# Swapping side chains on a minibinder for a head-to-tail stopper

The target is a head-to-tail stopper protein from Paenibacillus: MPMGISLRQQVTVYPPDSDDPNNPTPDSDPFKLRCRFQEGTEVVSDQHGREVVSSAQIFLDKFANVSAASEYEYVDETGAARRYTTVTTARKRWLNGKTILTVVYVK

The starting design is a helical minibinder of 94 residues: SPEEEAEREFERLMQELDREIKRNGDPERMKEIIEEIARVLDESGNRALMWLFRMDMVMWVEKFVIPPEVLKVASKYADKYQRILDEAHAAANQ

Co-folded model of the target and the binder:
């Protein structure tokens, strides 16, 4: 993991639209979250045990307001923007057993 | 500003720790660096940096072999900063 990347990395989260007529809510506006963004191919297991390929990983706070249908935009240090879709999410635990991070695997 | 100085010093120390871990270097040096990071975090009270320290420790532990004595020191501070972050979150939701 290159530690020379800015400590102030952010992603823009695009929540899914909510059109459920039984629970109507306004669409949420995109919002920014502090993160660590790590580009790189990883093979991960999804909720059904299938191996899927992610092209990047987004490390977020354990309380981050994200869902499996969320999309993300990351702008790198050169200003190039790319949009990503969720492959799967994982909860990371520290050695004391407590959950401390959410990792979103994206493509 | 004092906040910017703390961020720069934190980044420098985290990069130094990263290099030492990746080269499987001296455990005593790793512990010294962690103690210096903790001093920066404690003096600044900067919760975003406390969060980053814990995140990077998780990533290092998953990908590299960390000497047990270094992990003990790191865990002491990771646990301390987790409590601080949890208390701040609870207060914000009152």
């Amino acid at each position: 993991m290159p530690m020379g990347i800015s400590l102030r990395q952010q992603v823009t989260v695009y929540p899914p639209d909510s059109d459920d007529p039984n629970n109507p809510t306004p669409d949420s506006d995109p919002f920014k979250l502090r993160c660590r963004f790590q580009e790189g191919t990883e093979v991960v297991s999804d909720q059904h045990g299938r191996e899927v390929v992610s092209s990047a990983q987004i490390f977020l706070d354990k309380f981050a307001n994200v869902s499996a249908a969320s999309e993300y935009e990351y702008v790198d240090e050169t200003g190039a923007a790319r949009r990503y879709t969720t492959v799967t999410t994982a909860r990371k635990r520290w050695l004391n057993g407590k959950t401390i991070l959410t990792v979103v695997y994206v493509k | 500003s004092p906040e910017e100085e703390a961020e720069r010093e934190f980044e420098r120390l985290m990069q130094e720790l990263d290099r030492e871990i990746k080269r499987n270097g001296d455990p005593e040096r790793m512990k010294e660096i962690i103690e210096e990071i903790a001093r920066v975090l404690d003096e600044s009270g900067n919760r975003a940096l406390m969060w980053l320290f814990r995140m990077d420790m998780v990533m290092w532990v998953e990908k590299f072999v960390i000497p047990p004595e270094v992990l003990k020191v790191a865990s002491k501070y990771a646990d301390k900063y987790q409590r601080i972050l949890d208390e701040a979150h609870a207060a914000a939701n009152q």

The site combines strands and loops. The target's strands supply hydrophobic Phe59, Leu60, Ile100 and Leu101, along with charged Arg34, Arg36, Asp61 and Lys92. Its loops add Leu7 and Arg8 near the N-terminus, Lys62 and Phe63, and a stretch bearing Trp94 and Leu95. The binder lays its third helix across the strands, while its fourth and first helices meet the loops.

Every structure and outcome here comes from a prediction model, and none has been measured. Each candidate makes one swap in the template, meaning the best design so far.

## Around the rim of the site

Let's talk about tryptophan in place of Asp86, on the binder's fourth helix. It hurts predicted binding. Asp86 forms a salt bridge with the target's Lys62, which a neutral ring cannot replace. That loss may be the cause, but the model cannot place this candidate on the target reliably, so its new contacts are unknown. Asp86 stays.

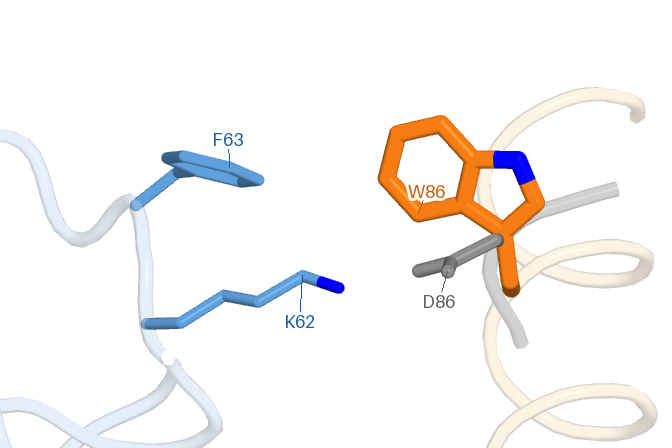
Tryptophan (orange) in place of the binder's Asp86 (gray), with the target's Lys62 and Phe63 in blue. Dashes in these pictures mark polar contacts in a single prediction; a bond that most other predictions lack is treated as absent in the text.

For isoleucine in place of Glu11, on the first helix, the model expects binding to hold. The glutamate only grazes the target's Ile5 and Leu7, and the isoleucine finds no consistent partner. With little given up and nothing gained, the template is unchanged.

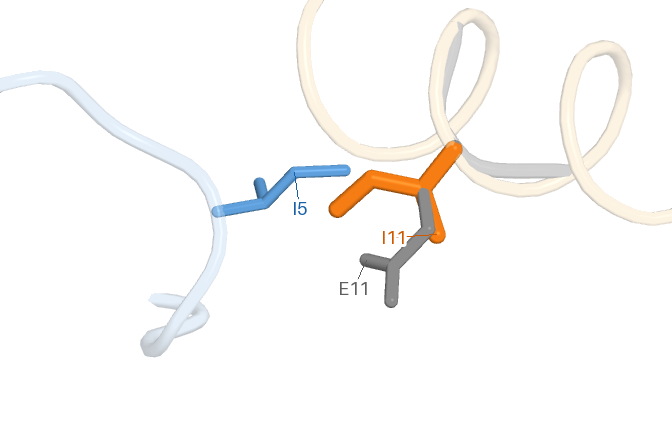
Isoleucine in place of Glu11 near the target's Ile5, with the old binder overlaid on the new pose.

The candidate with valine in place of Arg54, on the third helix, is predicted to engage the target about as strongly as the template does. Both side chains rest against the target's Ile100, which suggests that this contact needs no positive charge. The binder's Trp51 also picks up the target's Cys35, without clear benefit, and the swap is set aside.

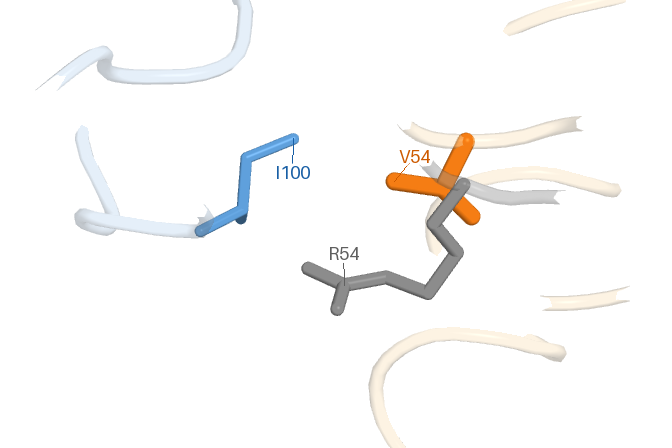
Valine in place of Arg54, beside the target's Ile100.

Next comes tyrosine in place of Ala48, also on the third helix. It leaves predicted binding about the same. Alanine hardly reaches the target's Arg34, whereas tyrosine lies against it and hydrogen bonds to the backbone of the target's Leu7. The binder's Met55 also meets the target's Leu60. Added contacts do not always pay, and the template keeps its alanine.

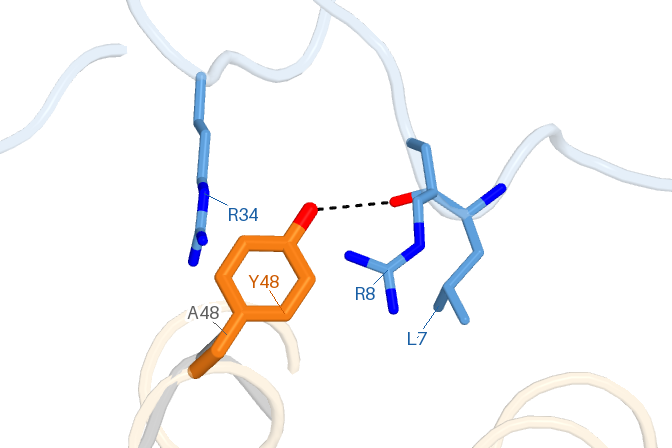
Tyrosine in place of Ala48, with the target's Leu7, Arg8 and Arg34.

With glutamine in place of Ser75, on the fourth helix, the model expects binding to stay level. Serine sits at the fringe of the target's Trp94 and Leu95. The longer glutamine settles against Leu95, and the binder's Trp51 touches the target's Cys35. A flexible polar side chain may earn little from leaning on a leucine, and the swap is not kept.

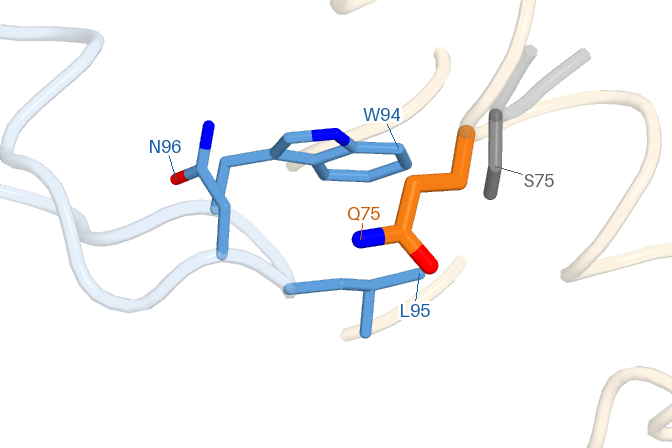
Glutamine in place of Ser75, with the target's Trp94, Leu95 and Asn96.

## The strands and the Trp94 loop

The candidate with tryptophan in place of Ala48 is predicted to engage the target far more strongly than the template does. Where alanine offered only a methyl group, the indole covers the target's Arg34 and donates a hydrogen bond to the backbone of its Leu7.

Tyrosine makes those same contacts without a gain, so they alone cannot explain the result. Perhaps the broader ring lies better against arginine's flat, charged end, or holds its hydrogen bond at a better angle. This candidate becomes the template.

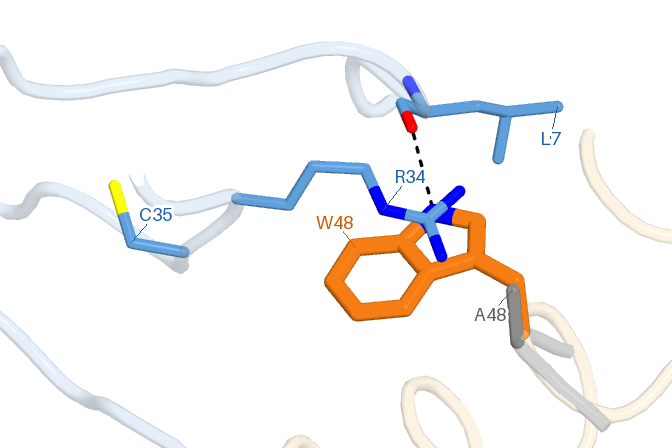
Tryptophan in place of Ala48, with the target's Leu7, Arg34 and Cys35.

Now consider methionine in place of Ala78, on the fourth helix. It helps predicted binding. Both residues touch the target's Trp94, but methionine is long and pliable, and its sulfur interacts well with aromatic rings. A snugger fit plausibly outweighs the loss of a hydrogen bond between the binder's Asp79 and that same tryptophan. Met78 joins Trp48 in the template.

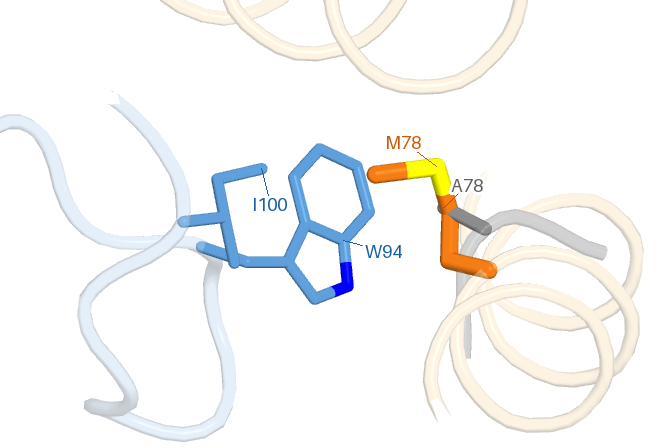
Methionine in place of Ala78, with the target's Trp94 and Ile100.

For tryptophan in place of Glu62, on the third helix, the model expects binding to fall sharply. Glutamate lies along the target's Lys92 and pairs with its charge. Tryptophan still touches the lysine and reaches the target's Phe59, but the salt bridge is gone. Meanwhile, the binder's Trp51 trades the target's Leu101 for Cys35. Extra hydrophobic surface seems a poor substitute for the charge pair, and Glu62 stays.

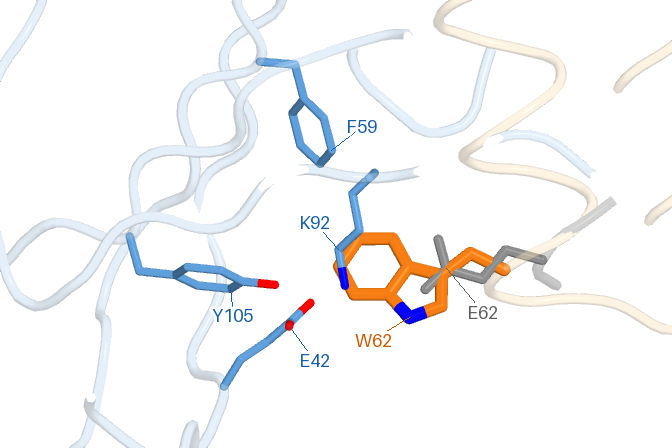
Tryptophan in place of Glu62, with the target's Glu42, Phe59, Lys92 and Tyr105.

With asparagine in place of Trp48, the binder is predicted to hold the target less tightly than the template does. The tryptophan bonds to the backbone of the target's Leu7 and, in the template, rests on its Arg34 and Cys35. Asparagine instead touches Leu7 and hydrogen bonds to Arg34.

Elsewhere, the binder's Trp51 loses its hydrogen bond to the target's Asp61 and its contact with Leu101, and the binder's Asp18 leaves the target's Pro2. A new salt bridge from the binder's Lys63 to the target's Glu42 does not make up the difference. A small amide apparently cannot stand in for the broad ring, so Trp48 remains.

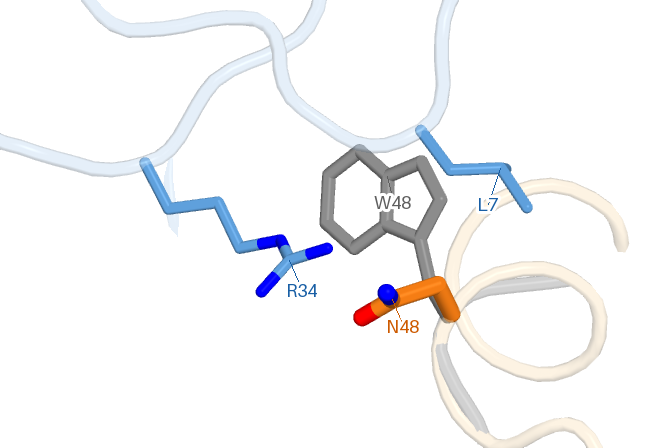
Asparagine in place of Trp48 near the target's Leu7 and Arg34, with the old binder overlaid on the new pose.

Let's turn to methionine in place of Arg54. It improves predicted binding. Like arginine and valine, methionine sits against the target's Ile100, but its neighbors rearrange. The binder's Trp51 now hydrogen bonds to the backbone of Ile100, giving up the target's Asp61 and Leu101. On the fourth helix, Ala74 meets the target's Trp94 and Ser75 hydrogen bonds to it, while the binder's Asp18 loses the target's Pro2.

Methionine may suit this spot because it keeps much of arginine's reach without the charge. Valine lacks that reach, though it was tested on an earlier template. Met54 is carried forward.

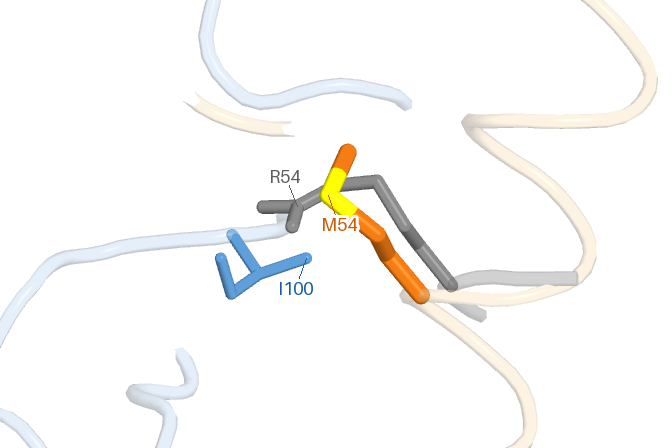
Methionine in place of Arg54, beside the target's Ile100.

For tryptophan in place of Glu62, this time with Met54 present, the model expects binding to fall. The salt bridge with the target's Lys92 again gives way to simple packing. The binder's Trp48 also loses the target's Cys35, and its Trp51 and Met78 lose their hydrogen bond and contact, respectively, with the target's Ile100. A setback on both templates supports a role for the charge, although tryptophan's bulk could also be to blame. Glu62 is retained.

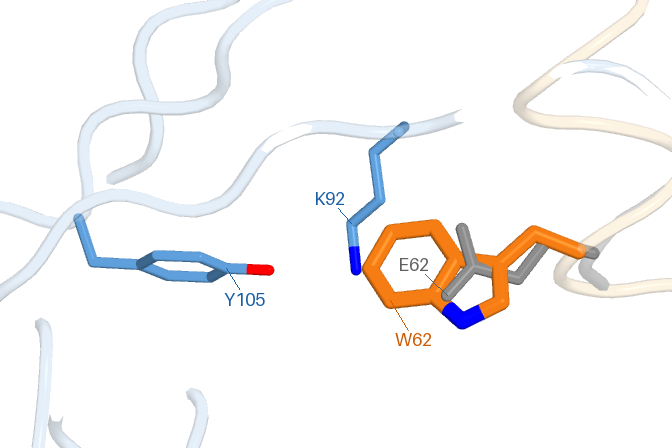
Tryptophan in place of Glu62, with the target's Lys92 and Tyr105.

## The target's N-terminus and the outer edges

The candidate with asparagine in place of Glu7, on the first helix, is predicted to bind about as well as the template. It keeps contact with the target's Leu7 but drops the salt bridge to Arg8. The binder's Leu52 and Met78 also part from the target's Arg36 and Ile100, respectively. This charge pair seems dispensable, perhaps because water competes for it at the edge of the site. The template stays as it is.

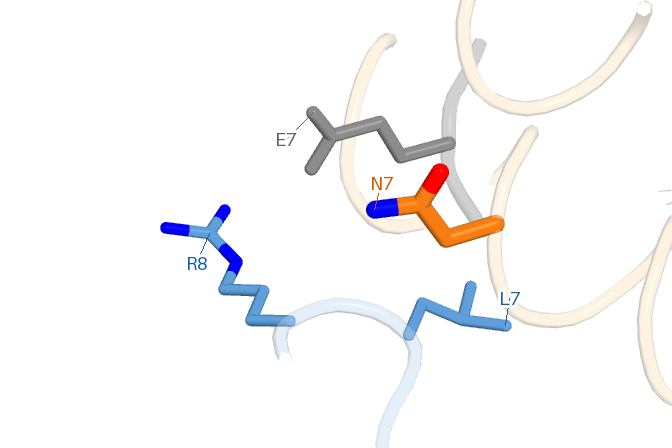
Asparagine in place of the binder's Glu7, with the target's Leu7 and Arg8.

Take histidine in place of Phe10, one turn along the helix. It makes little difference to predicted binding. Phenylalanine leans on the target's Leu7, while the smaller, more polar histidine makes no lasting contact, and the binder's Leu52 loses the target's Arg36. Neither contact appears essential, but with nothing gained, Phe10 stays.

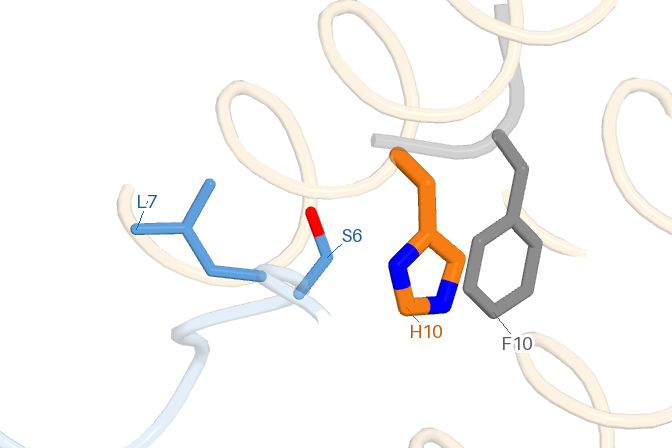
Histidine in place of Phe10, with the target's Ser6 and Leu7.

For valine in place of Glu11, the model expects binding to rise. Glutamate only skims the target's Ile5 and Leu7, whereas valine nestles against Leu7. The binder's Asp18 regains the target's Pro2, and its Leu52 loses the target's Leu7 and Arg36.

A compact hydrophobic side chain is a natural partner for leucine, yet the similar isoleucine brought no gain. Valine's smaller size may matter, or the intervening swaps may have changed the setting. Val11 enters the template.

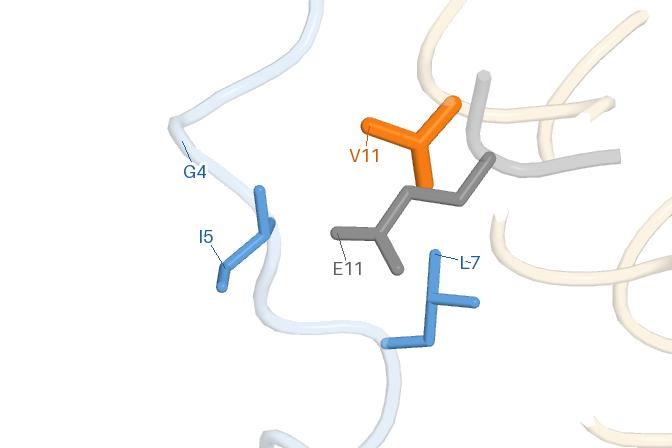
Valine in place of Glu11, with the target's Gly4, Ile5 and Leu7.

With alanine in place of Glu28, on the second helix, the binder is predicted to engage the target about as strongly as before. Neither residue makes a stable contact with it. Elsewhere, the binder's Val58 meets the target's Lys92 and its Lys63 pairs with the target's Glu42, while its Asp18 leaves the target's Pro2 and its Gln82 loses a hydrogen bond to the target's Thr99 backbone. These indirect shifts have no clear net effect, and the swap is dropped.

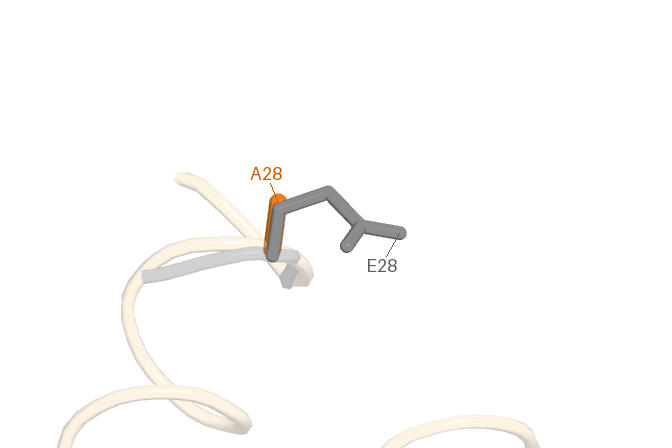
Alanine in place of Glu28, with no target residue close enough to draw.

Let's look at arginine in place of Gln82, on the fourth helix. It leaves predicted binding roughly unchanged. Glutamine touches the target's Lys98 and Ile100 and hydrogen bonds to the Thr99 backbone. Arginine still touches Ile100, bonds to that residue's backbone and forms a salt bridge with the target's Asp61, but it also presses against the target's positively charged Lys62.

The binder's Trp51 moves its hydrogen bond from Ile100 to Asp61. Its Val58 and Met59 gain the target's Lys92, while Val58 loses the target's Arg93 and Trp94. Repulsion and lost packing may cancel the new attractions, and Gln82 stays.

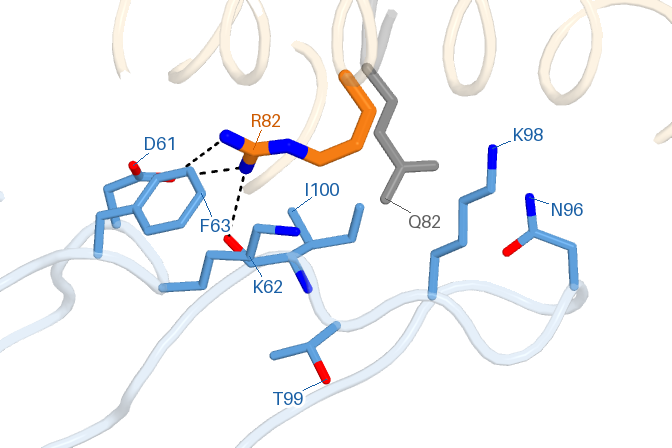
Arginine in place of Gln82, among target residues including Asp61, Lys62, Lys98, Thr99 and Ile100.

For isoleucine in place of Lys22, on the first helix, the model expects binding to hold steady. Lysine only brushes the target's Met1, and isoleucine has no persistent partner. The position seems too peripheral for this swap to matter, and the template is unchanged.

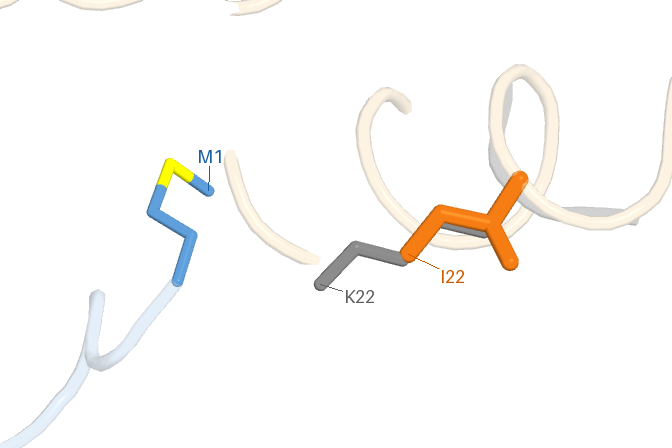
Isoleucine in place of Lys22, near the target's Met1.

## What this target wants from a binder

The best design in the series carries Val11, Trp48, Met54 and Met78, and is predicted to bind far better than the start.

Its sequence is: SPEEEAEREFVRLMQELDREIKRNGDPERMKEIIEEIARVLDESGNRWLMWLFMMDMVMWVEKFVIPPEVLKVASKYMDKYQRILDEAHAAANQ

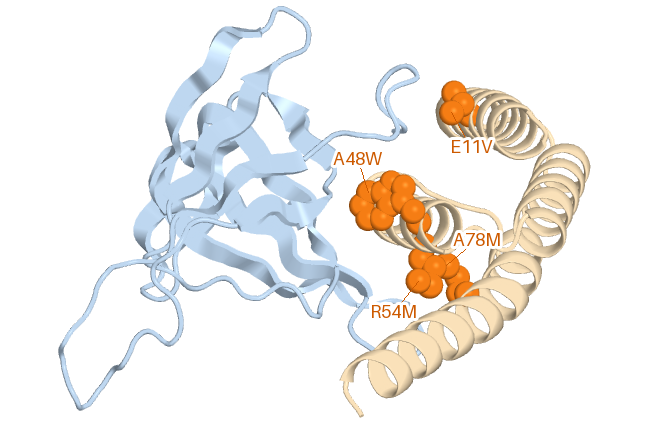
The whole final complex, with the target in pale blue, the binder in pale orange and the side chains that differ from the start as orange spheres.

The predictions favor a hydrophobic center on the binder's third helix. In the confidently modelled final interface, Trp51, Met55, Val58 and Met59 cover the target's strands around Phe59, Ile100 and Leu101, though these binder positions were never varied. The largest predicted gain comes from tryptophan at position 48, set against the target's Arg34 and bonded to its Leu7 backbone. Alanine, tyrosine and asparagine do not match it.

Around that center, the model prefers nonpolar side chains of suitable length: methionine at 54 against the target's Ile100, methionine at 78 against its Trp94, and valine at 11 against its Leu7. It also favors keeping acidic residues opposite the target's lysines, with Glu62 facing Lys92 and, less certainly, Asp86 facing Lys62.

The predictions argue against trading either of those acids for a bulky tryptophan. They show no reward for arginine at 82, close to a like charge, or for the swaps tried at the outlying positions 22 and 28. On this target, how well a side chain fits its partner appears to matter more than simply adding contacts.